Substitutions in a minibinder against a Chloroflexota phospholipase/carboxylesterase/thioesterase domain-containing protein

Target sequence: MQTTEHFENHLPYILSTPDHIDPKKNYDLIILLHGYGASMHDLAGLAPAINSEDYIYLFINAPIELNIGYGQTGYAWVPVGDSSEIEKTSEMINSTINDYLDKCELQISKRYIGGFSQGGMMTIHVGLSSKINFSGAIVLSSRMYPEHEIKFSVNNPDNTKIFMVHGIQDSVLPVEDGRNTKNHLIQLGFDLEYHEYNMAHEITLEVIEDLKNWLIHSCKSS

Starting binder sequence: MKIYAQLYEEDGMRYFEIRTEDGEISLFILAPSAFLVIRYLEEKGFDPEKIKEVVTNPNAVIEMET

Folding the sequences together gives this model.
């Protein structure tokens, strides 16, 4: 895949595209949001593991710089335990996506938004309440913020399918938080595929295989 | 018993693994952030110097007694 870094207008991002672009082909867009203390680089290796031919990928960098120790820098969407900035960060994510879509010369058909951990919390908040129409949301080892359950407005759950996974041994976000979020999203009317794994707070080969199958069989064939 | 930890890259994908001295893999993570690697190494009780070595030097292997 071809990769380029973009630092203009709103949030930084990595753009990943197939090696051979057909200008008459309809491509789908996958946006991926990293976890707390990570960056746009950390999930970028997942693009060829998912599909290197049919998708354009945006890996967006979170706005809050962190010193994570040992001379390492990471980024966050909101401070730990403080979701007061979530609306501002959501506007920045939406603006970044819209700016890309406005300048993109390729035919973009379906749009997907996904994320891991804190990026998954942003995925739920942005992906399910945005004016941008997402055909799917990919929620990896995450949950909904409790204070957003009441404020959360869903325009049409029939338009957005959800792929959601969690580790049974997750010590960062207990699996109960994932289960509660899953049950709430089902109650709101979403078509949701849910998997639990014998894993911690992580992404495994089994997660990627199940994600690929969901993209092919649940999203494209509907 | 000794355990080994490594953060490495293969075919454009980053991996983090923890294995025992008999070769059994006890943890294997795709696309890990440095934050998550540091968290797991601290939870296992690795020395700060060893944690710094793994996250700053590609393919470094570190070890400790459990």
């Amino acid at each position: 895949m071809q990769t380029t870094e973009h630092f203009e207008n709103h949030l930084p991002y990595i753009l990943s595209t197939p090696d051979h672009i057909d200008p008459k082909k309809n491509y789908d867009l996958i946006i991926l949001l990293h976890g707390y203390g990570a960056s746009m680089h950390d999930l970028a290796g997942l693009a060829p593991a998912i599909n290197s031919e049919d998708y354009i990928y945006l890996f967006i960098n979170a706005p809050i710089e962190l010193n994570i120790g040992y001379g390492q820098t990471g980024y966050a969407w909101v401070p730990v335990g403080d979701s007061s900035e979530i609306e501002k960060t959501s506007e920045m994510i939406n603006s970044t996506i819209n700016d890309y879509l406005d300048k993109c010369e390729l035919q973009i058909s379906k749009r997907y938004i996904g994320g891991f951990s804190q990026g998954g919390m942003m995925t739920i908040h942005v992906g399910l309440s945005s004016k941008i129409n997402f055909s799917g949301a990919i929620v990896l080892s995450s949950r909904m913020y409790p204070e957003h359950e009441i404020k959360f407005s869903v325009n049409n759950p029939d338009n957005t399918k959800i792929f959601m996974v969690h580790g049974i041994q997750d010590s960062v976000l207990p699996v109960e938080d994932g289960r509660n979020t899953k049950n709430h999203l089902i109650q709101l009317g979403f078509d949701l595929e849910y998997h639990e794994y014998n894993m911690a707070h992580e992404i495994t080969l089994e997660v990627i295989e199940d994600l690929k199958n969901w993209l092919i069989h649940s999203c494209k064939s509907s | 018993m000794k355990i080994y930890a490594q953060l490495y890259e293969e075919d454009g994908m980053r991996y983090f693994e923890i294995r025992t001295e008999d070769g059994e893999i006890s943890l294997f993570i795709l696309a890990p952030s440095a934050f998550l690697v540091i968290r797991y190494l601290e939870e296992k009780g690795f020395d700060p110097e060893k944690i710094k070595e793994v996250v700053t030097n590609p393919n470094a292997v570190i070890e400790m007694e459990t």

Nothing here was measured: all structures and effects on binding are computed predictions.

Variant 1. M13L/A34K: a better binder, by prediction. On the binder's second strand, M13 lies against target G45 and L46, and the shorter leucine keeps G45. In the first helix, A34 only rests against target Q72, whereas lysine also hydrogen-bonds to it. Binder L36 gains contact with target H201. The new bond is a plausible source of the improvement, but neither substitution is tried alone. Both are carried forward, and this design becomes the incumbent.

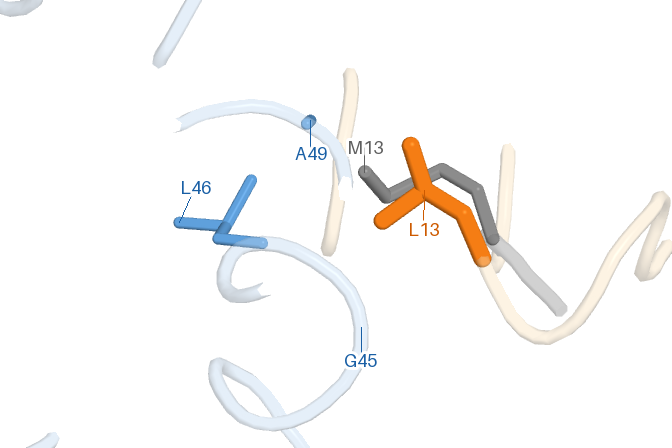
M13L beside target G45, L46 and A49, with the old side chain in gray, the new one in orange and target residues in blue. The close-ups each come from a single predicted structure, whose polar contacts are dashed; the text counts only contacts that most of the models share.

Variant 2. The V55S change seems to hurt predicted binding severely. V55, in the binder's second helix, sits against target Q72; with serine there, the binder can no longer be placed reliably on the target. Serine is smaller, polar and a poor substitute for valine's nonpolar surface, so it may undo this contact or the seating of the helix. V55 stays.

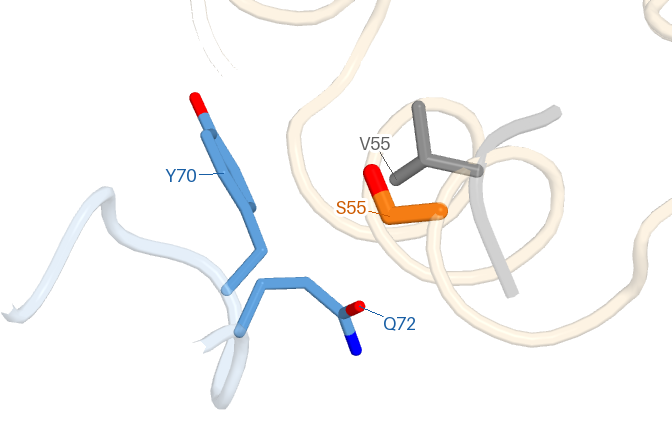
V55S with target Y70 and Q72.

Variant 3. With L30Y, the binder is predicted to hold the target less firmly. Binder loop residue L30 makes a main-chain hydrogen bond with target I203 and lies along T204 and L205. Tyrosine retains only L205, and the binder also loses the contacts of I29 with target E202 and of R39 with target V172. The bulky ring probably keeps the two backbones from pairing. The substitution is dropped.

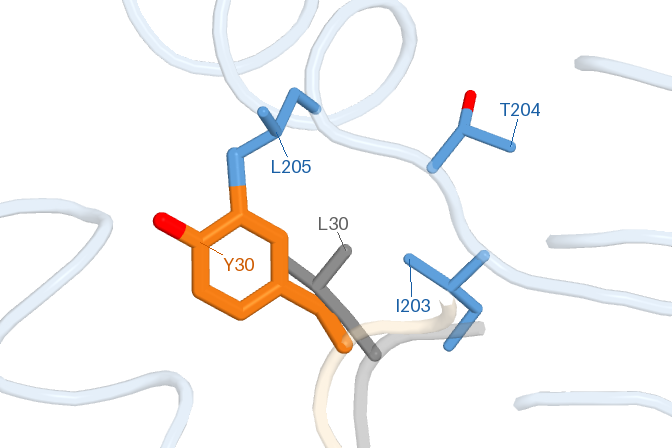
L30Y with target I203, T204 and L205.

Variant 4. Built from the incumbent, Y40L is expected to be the weaker binder. Y40, in the first helix, hydrogen-bonds to the backbone of target H201. Leucine has neither the reach nor the hydroxyl for this and makes no persistent target contact, which likely accounts for the decline. Binder L30 picks up target L46, while binder K34 no longer rests against target Q72. Tyrosine is retained.

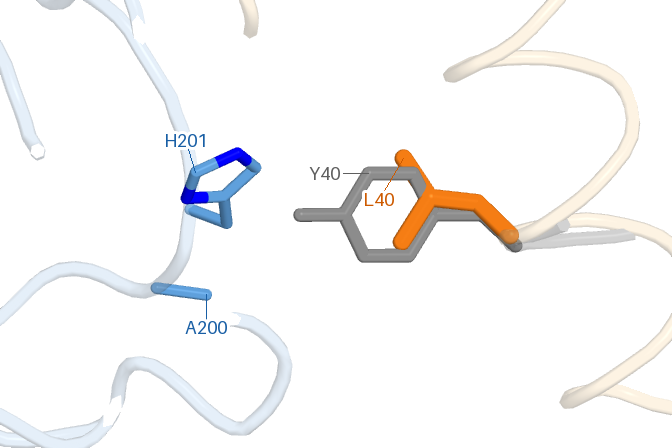
Y40L with target A200 and H201.

Variant 5. I38L on the target: probable impairment of predicted binding. In the first helix, I38 leans on target Y70, and leucine extends this to I68 and Q72. Binder R14 and K34 gain hydrogen bonds with target D42, and binder L30 reaches target L46. However, L30, S33 and R39 part from target T204, A38 and V172, respectively. Moving the side-chain branch may shift the whole binder, so that a fuller local fit costs contacts elsewhere. I38 is kept.

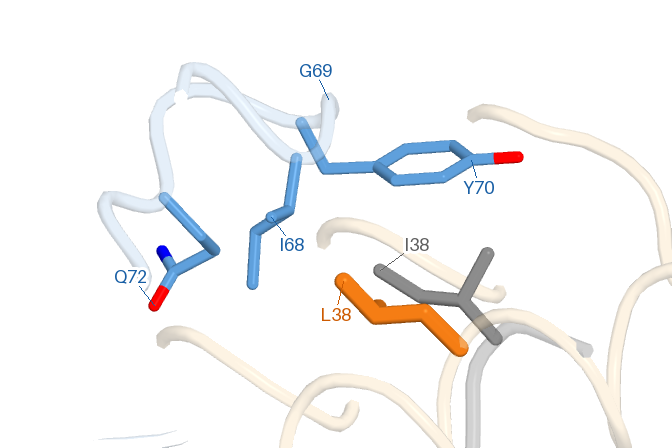
I38L with target I68, G69, Y70 and Q72.

Variant 6. If I51M is tested, it is expected to come out about level with the incumbent. Either side chain at this second-helix position meets target Y70, suggesting that the ring accepts more than one nonpolar shape here. Binder F28 and L30 gain contacts with target L205 and I203, respectively, while binder E42 loses its hydrogen bond to Y70. The incumbent is unchanged.

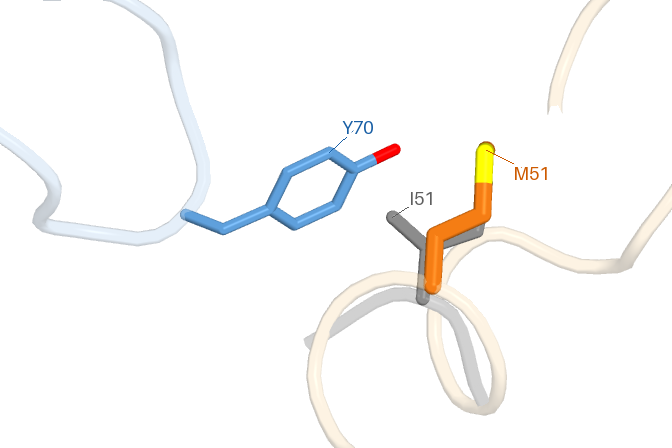
I51M with target Y70.

Variant 7. L13K/A31V: a worse binder in the prediction. Binder L13 rests on target G45, but lysine only grazes G45 and A49. In the binder loop, position 31 trades target L46 for D42 and L43. Neighboring L30 reaches target I208 but loses T204 and its main-chain bond to I203; binder I29 leaves target E202, and binder E42 settles against target Y70. A charge beside a nonpolar patch or a displaced loop could be responsible, and this pair cannot separate them. Neither substitution is kept.

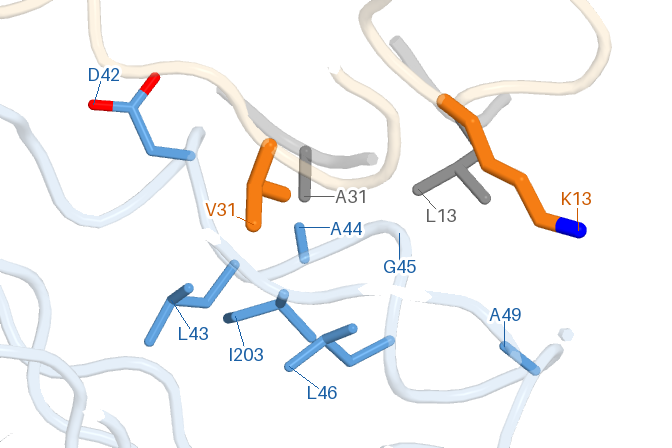
L13K/A31V with target D42, L43, A44, G45, L46, A49 and I203.

Variant 8. The I29R/A31V change seems to do little to predicted binding. Arginine in the binder loop lies against target E202 as isoleucine does, without forming a salt bridge. Valine keeps A31's contact with target L46 and adds L43. Binder L13 gains target A49, while K34 and R39 lose their packing with target Q72 and V172. Valine appears tolerable here, which casts more suspicion on L13K in variant 7, although I29R could be masking a cost. The incumbent stands.

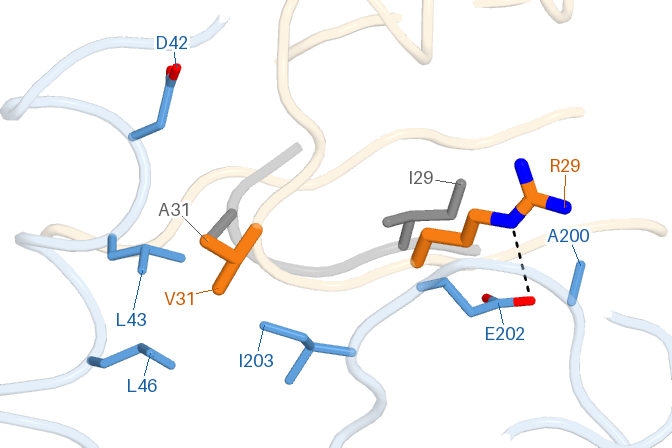
I29R/A31V with target D42, L43, L46, A200, E202 and I203.

Variant 9. With A31K/S33P, the binder is predicted to hold the target far less firmly. In the incumbent, these loop residues meet target L46 and A38, respectively; the variant has no dependable bound arrangement. Lysine may be too long and too polar for the space beside L46, and proline may distort the approach to the first helix. Either could suffice, and both are discarded.

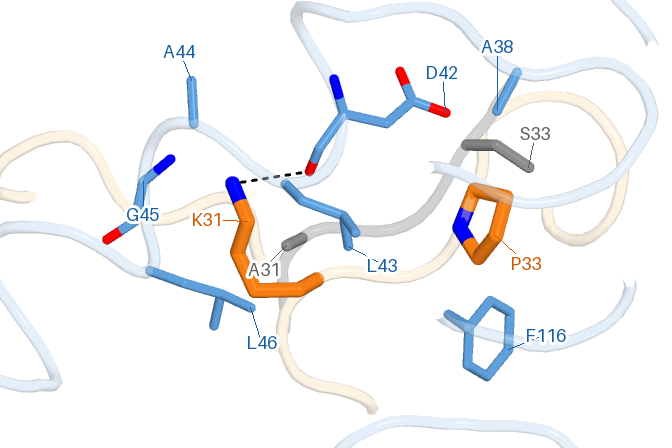
A31K/S33P with target A38, D42, L43, A44, G45, L46 and F116.

Variant 10. The T56K variant, made from the incumbent, is the weaker binder by prediction. At this second-helix position, threonine and lysine alike only brush target Y70 and Q72. The sole difference elsewhere is an added contact between binder L30 and target I203, so the contacts do not explain the decline. T56 remains.

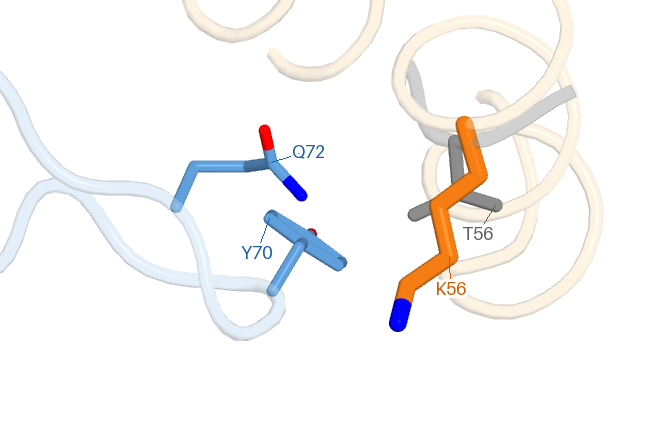
T56K with target Y70 and Q72.

Variant 11. F35R on the target: a probable loss of modelled affinity. F35, in the first helix, fits against target Y36, G37 and I68, and arginine reaches the same residues. The difference is therefore probably chemical: a flat, nonpolar ring suits this surface, whereas a flexible, charged side chain gives up water without finding an acidic partner. Phenylalanine is retained.

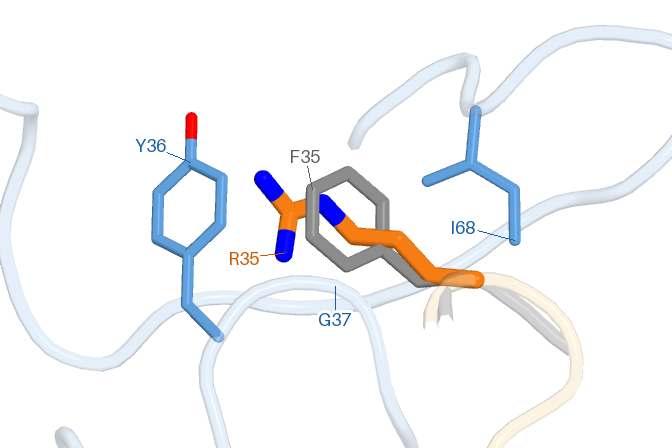
F35R with target Y36, G37 and I68.

Variant 12. If L13N is tested, it is predicted to fall behind the incumbent. Asparagine gives up the binder strand's close contact with target G45 and merely skims G45, L46, P48 and A49. Binder L30 shifts from target T204 and L205 to L46 and I208, binder F28 meets L205, and binder K34 stops resting on target Q72. Together with variant 7, this suggests that the largely nonpolar patch prefers a hydrophobic side chain. L13 stays.

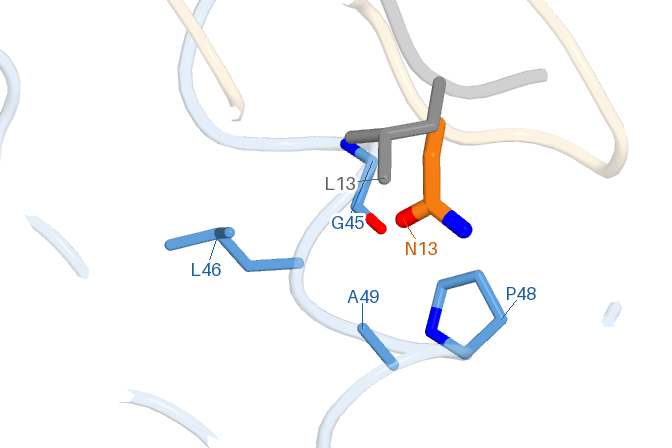
L13N with target G45, L46, P48 and A49.

Variant 13. K52H/V55P: a much worse binder, as modelled. In the incumbent's second helix, K52 lies against target Y70 and V55 against target Q72, but the variant yields no trustworthy placement. Proline lacks the backbone NH that a helix uses for hydrogen bonding, and variant 2 already shows position 55 to be sensitive. V55P is thus the likelier cause, though K52H is not cleared. Both are rejected.

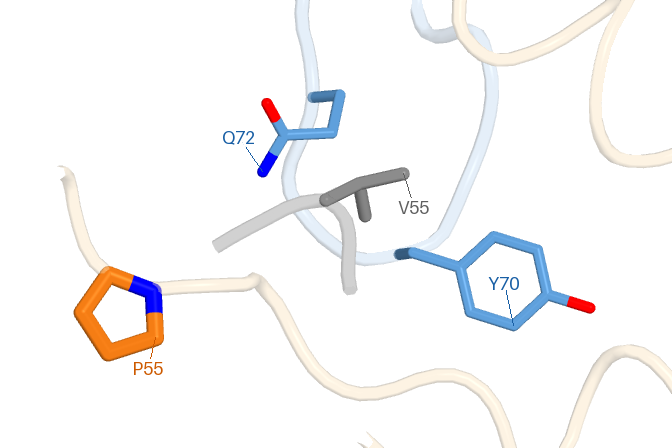
V55P with target Y70 and Q72, the variant laid onto the earlier design's pose.

Variant 14. The I29G change seems to help predicted binding. Isoleucine in the binder loop lies against target E202; glycine instead hydrogen-bonds to E202 through its own backbone. Binder L30 adds target L46, while K34 and R39 lose their packing with target Q72 and V172. Removing the side chain probably lets the loop turn its backbone toward the glutamate, a more suitable partner for a polar group than for a hydrocarbon. This design becomes the incumbent.

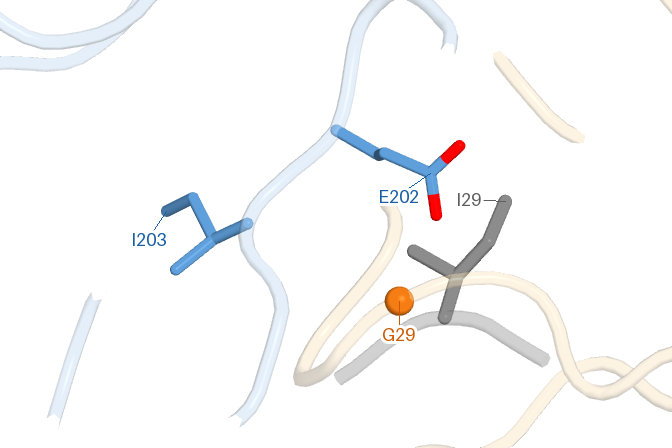
I29G with target E202 and I203.

Variant 15. With G12T/G29N, the binder is expected to hold the target less firmly. Binder loop position 12 only grazes target G45 with either residue. Asparagine at 29 replaces the backbone bond to target E202 with simple contact and hydrogen-bonds to the backbone of target I203. Binder K34 again rests on target Q72, but L13 loses target G45 and L46, and L30 also loses L46. Either glycine may permit a loop shape that larger residues disfavor. Both glycines are kept.

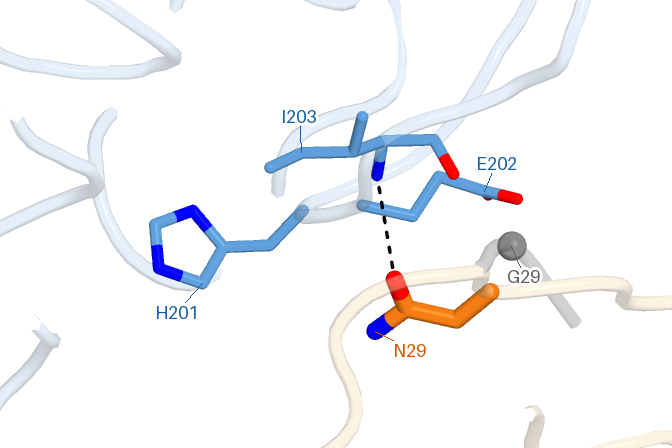
G29N with target H201, E202 and I203.

Variant 16. Derived from the incumbent, L27P is predicted to be the stronger binder. Binder loop residue L27 has no lasting target contact, and proline only brushes target A200 and E202. Binder I38 gains target Q72, and binder L36 loses target F116. These small changes do not readily explain the improvement; proline may stiffen the loop leading into G29 and L30. The substitution is carried forward.

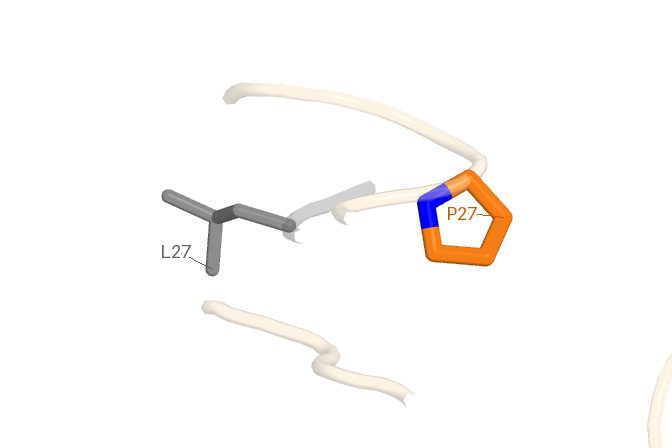
L27P, with the old binder laid onto the new pose and no target residue near enough to be drawn.

The best design overall carries M13L/L27P/I29G/A34K. It is predicted to bind far better than the starting design, and its interface is modelled with confidence.

Final binder sequence: MKIYAQLYEEDGLRYFEIRTEDGEISPFGLAPSKFLVIRYLEEKGFDPEKIKEVVTNPNAVIEMET

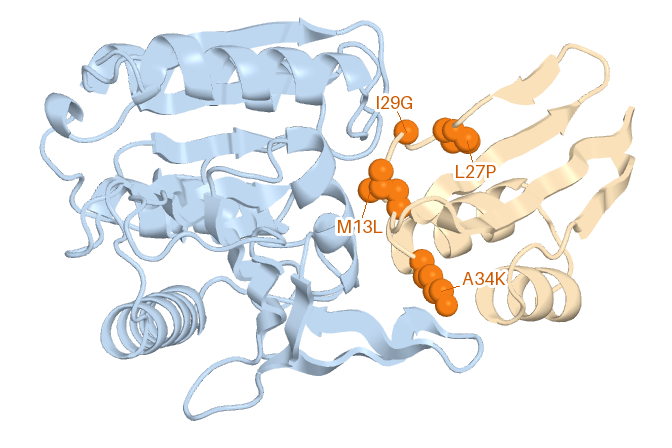
The final complex, with the target in pale blue, the binder in pale orange and side chains that differ from the start as orange spheres.

The predictions favor a binder that combines backbone pairing along target E202 and I203 with nonpolar cover on the surrounding surfaces. The pairing is best served by glycine at binder position 29 and leucine at 30, which also covers target L46 and I203 to L205, with proline nearby at 27. Target G45 and L46 favor a hydrophobic residue at binder position 13, next to the salt bridge from binder R14 to target D42. Target Y36, G37 and I68 favor phenylalanine at 35.

Around target Y70 and Q72, the preferred binder residues are isoleucine at 38, isoleucine or methionine at 51 and, especially, valine at 55. Binder K52 adds packing there, and K34 and E42 supply hydrogen bonds, although their separate contributions are untested. Tyrosine at 40 and threonine at 56 are worth retaining, even though neither is a close contact in the final model.

The predictions disfavor polar or charged replacements at binder positions 13, 35 and 55, a bulky ring at 30, and the pairs A31K/S33P, K52H/V55P and G12T/G29N. Added local contact is no guarantee of improvement, as I38L shows; the larger goal appears to be keeping the loop and both helices seated together.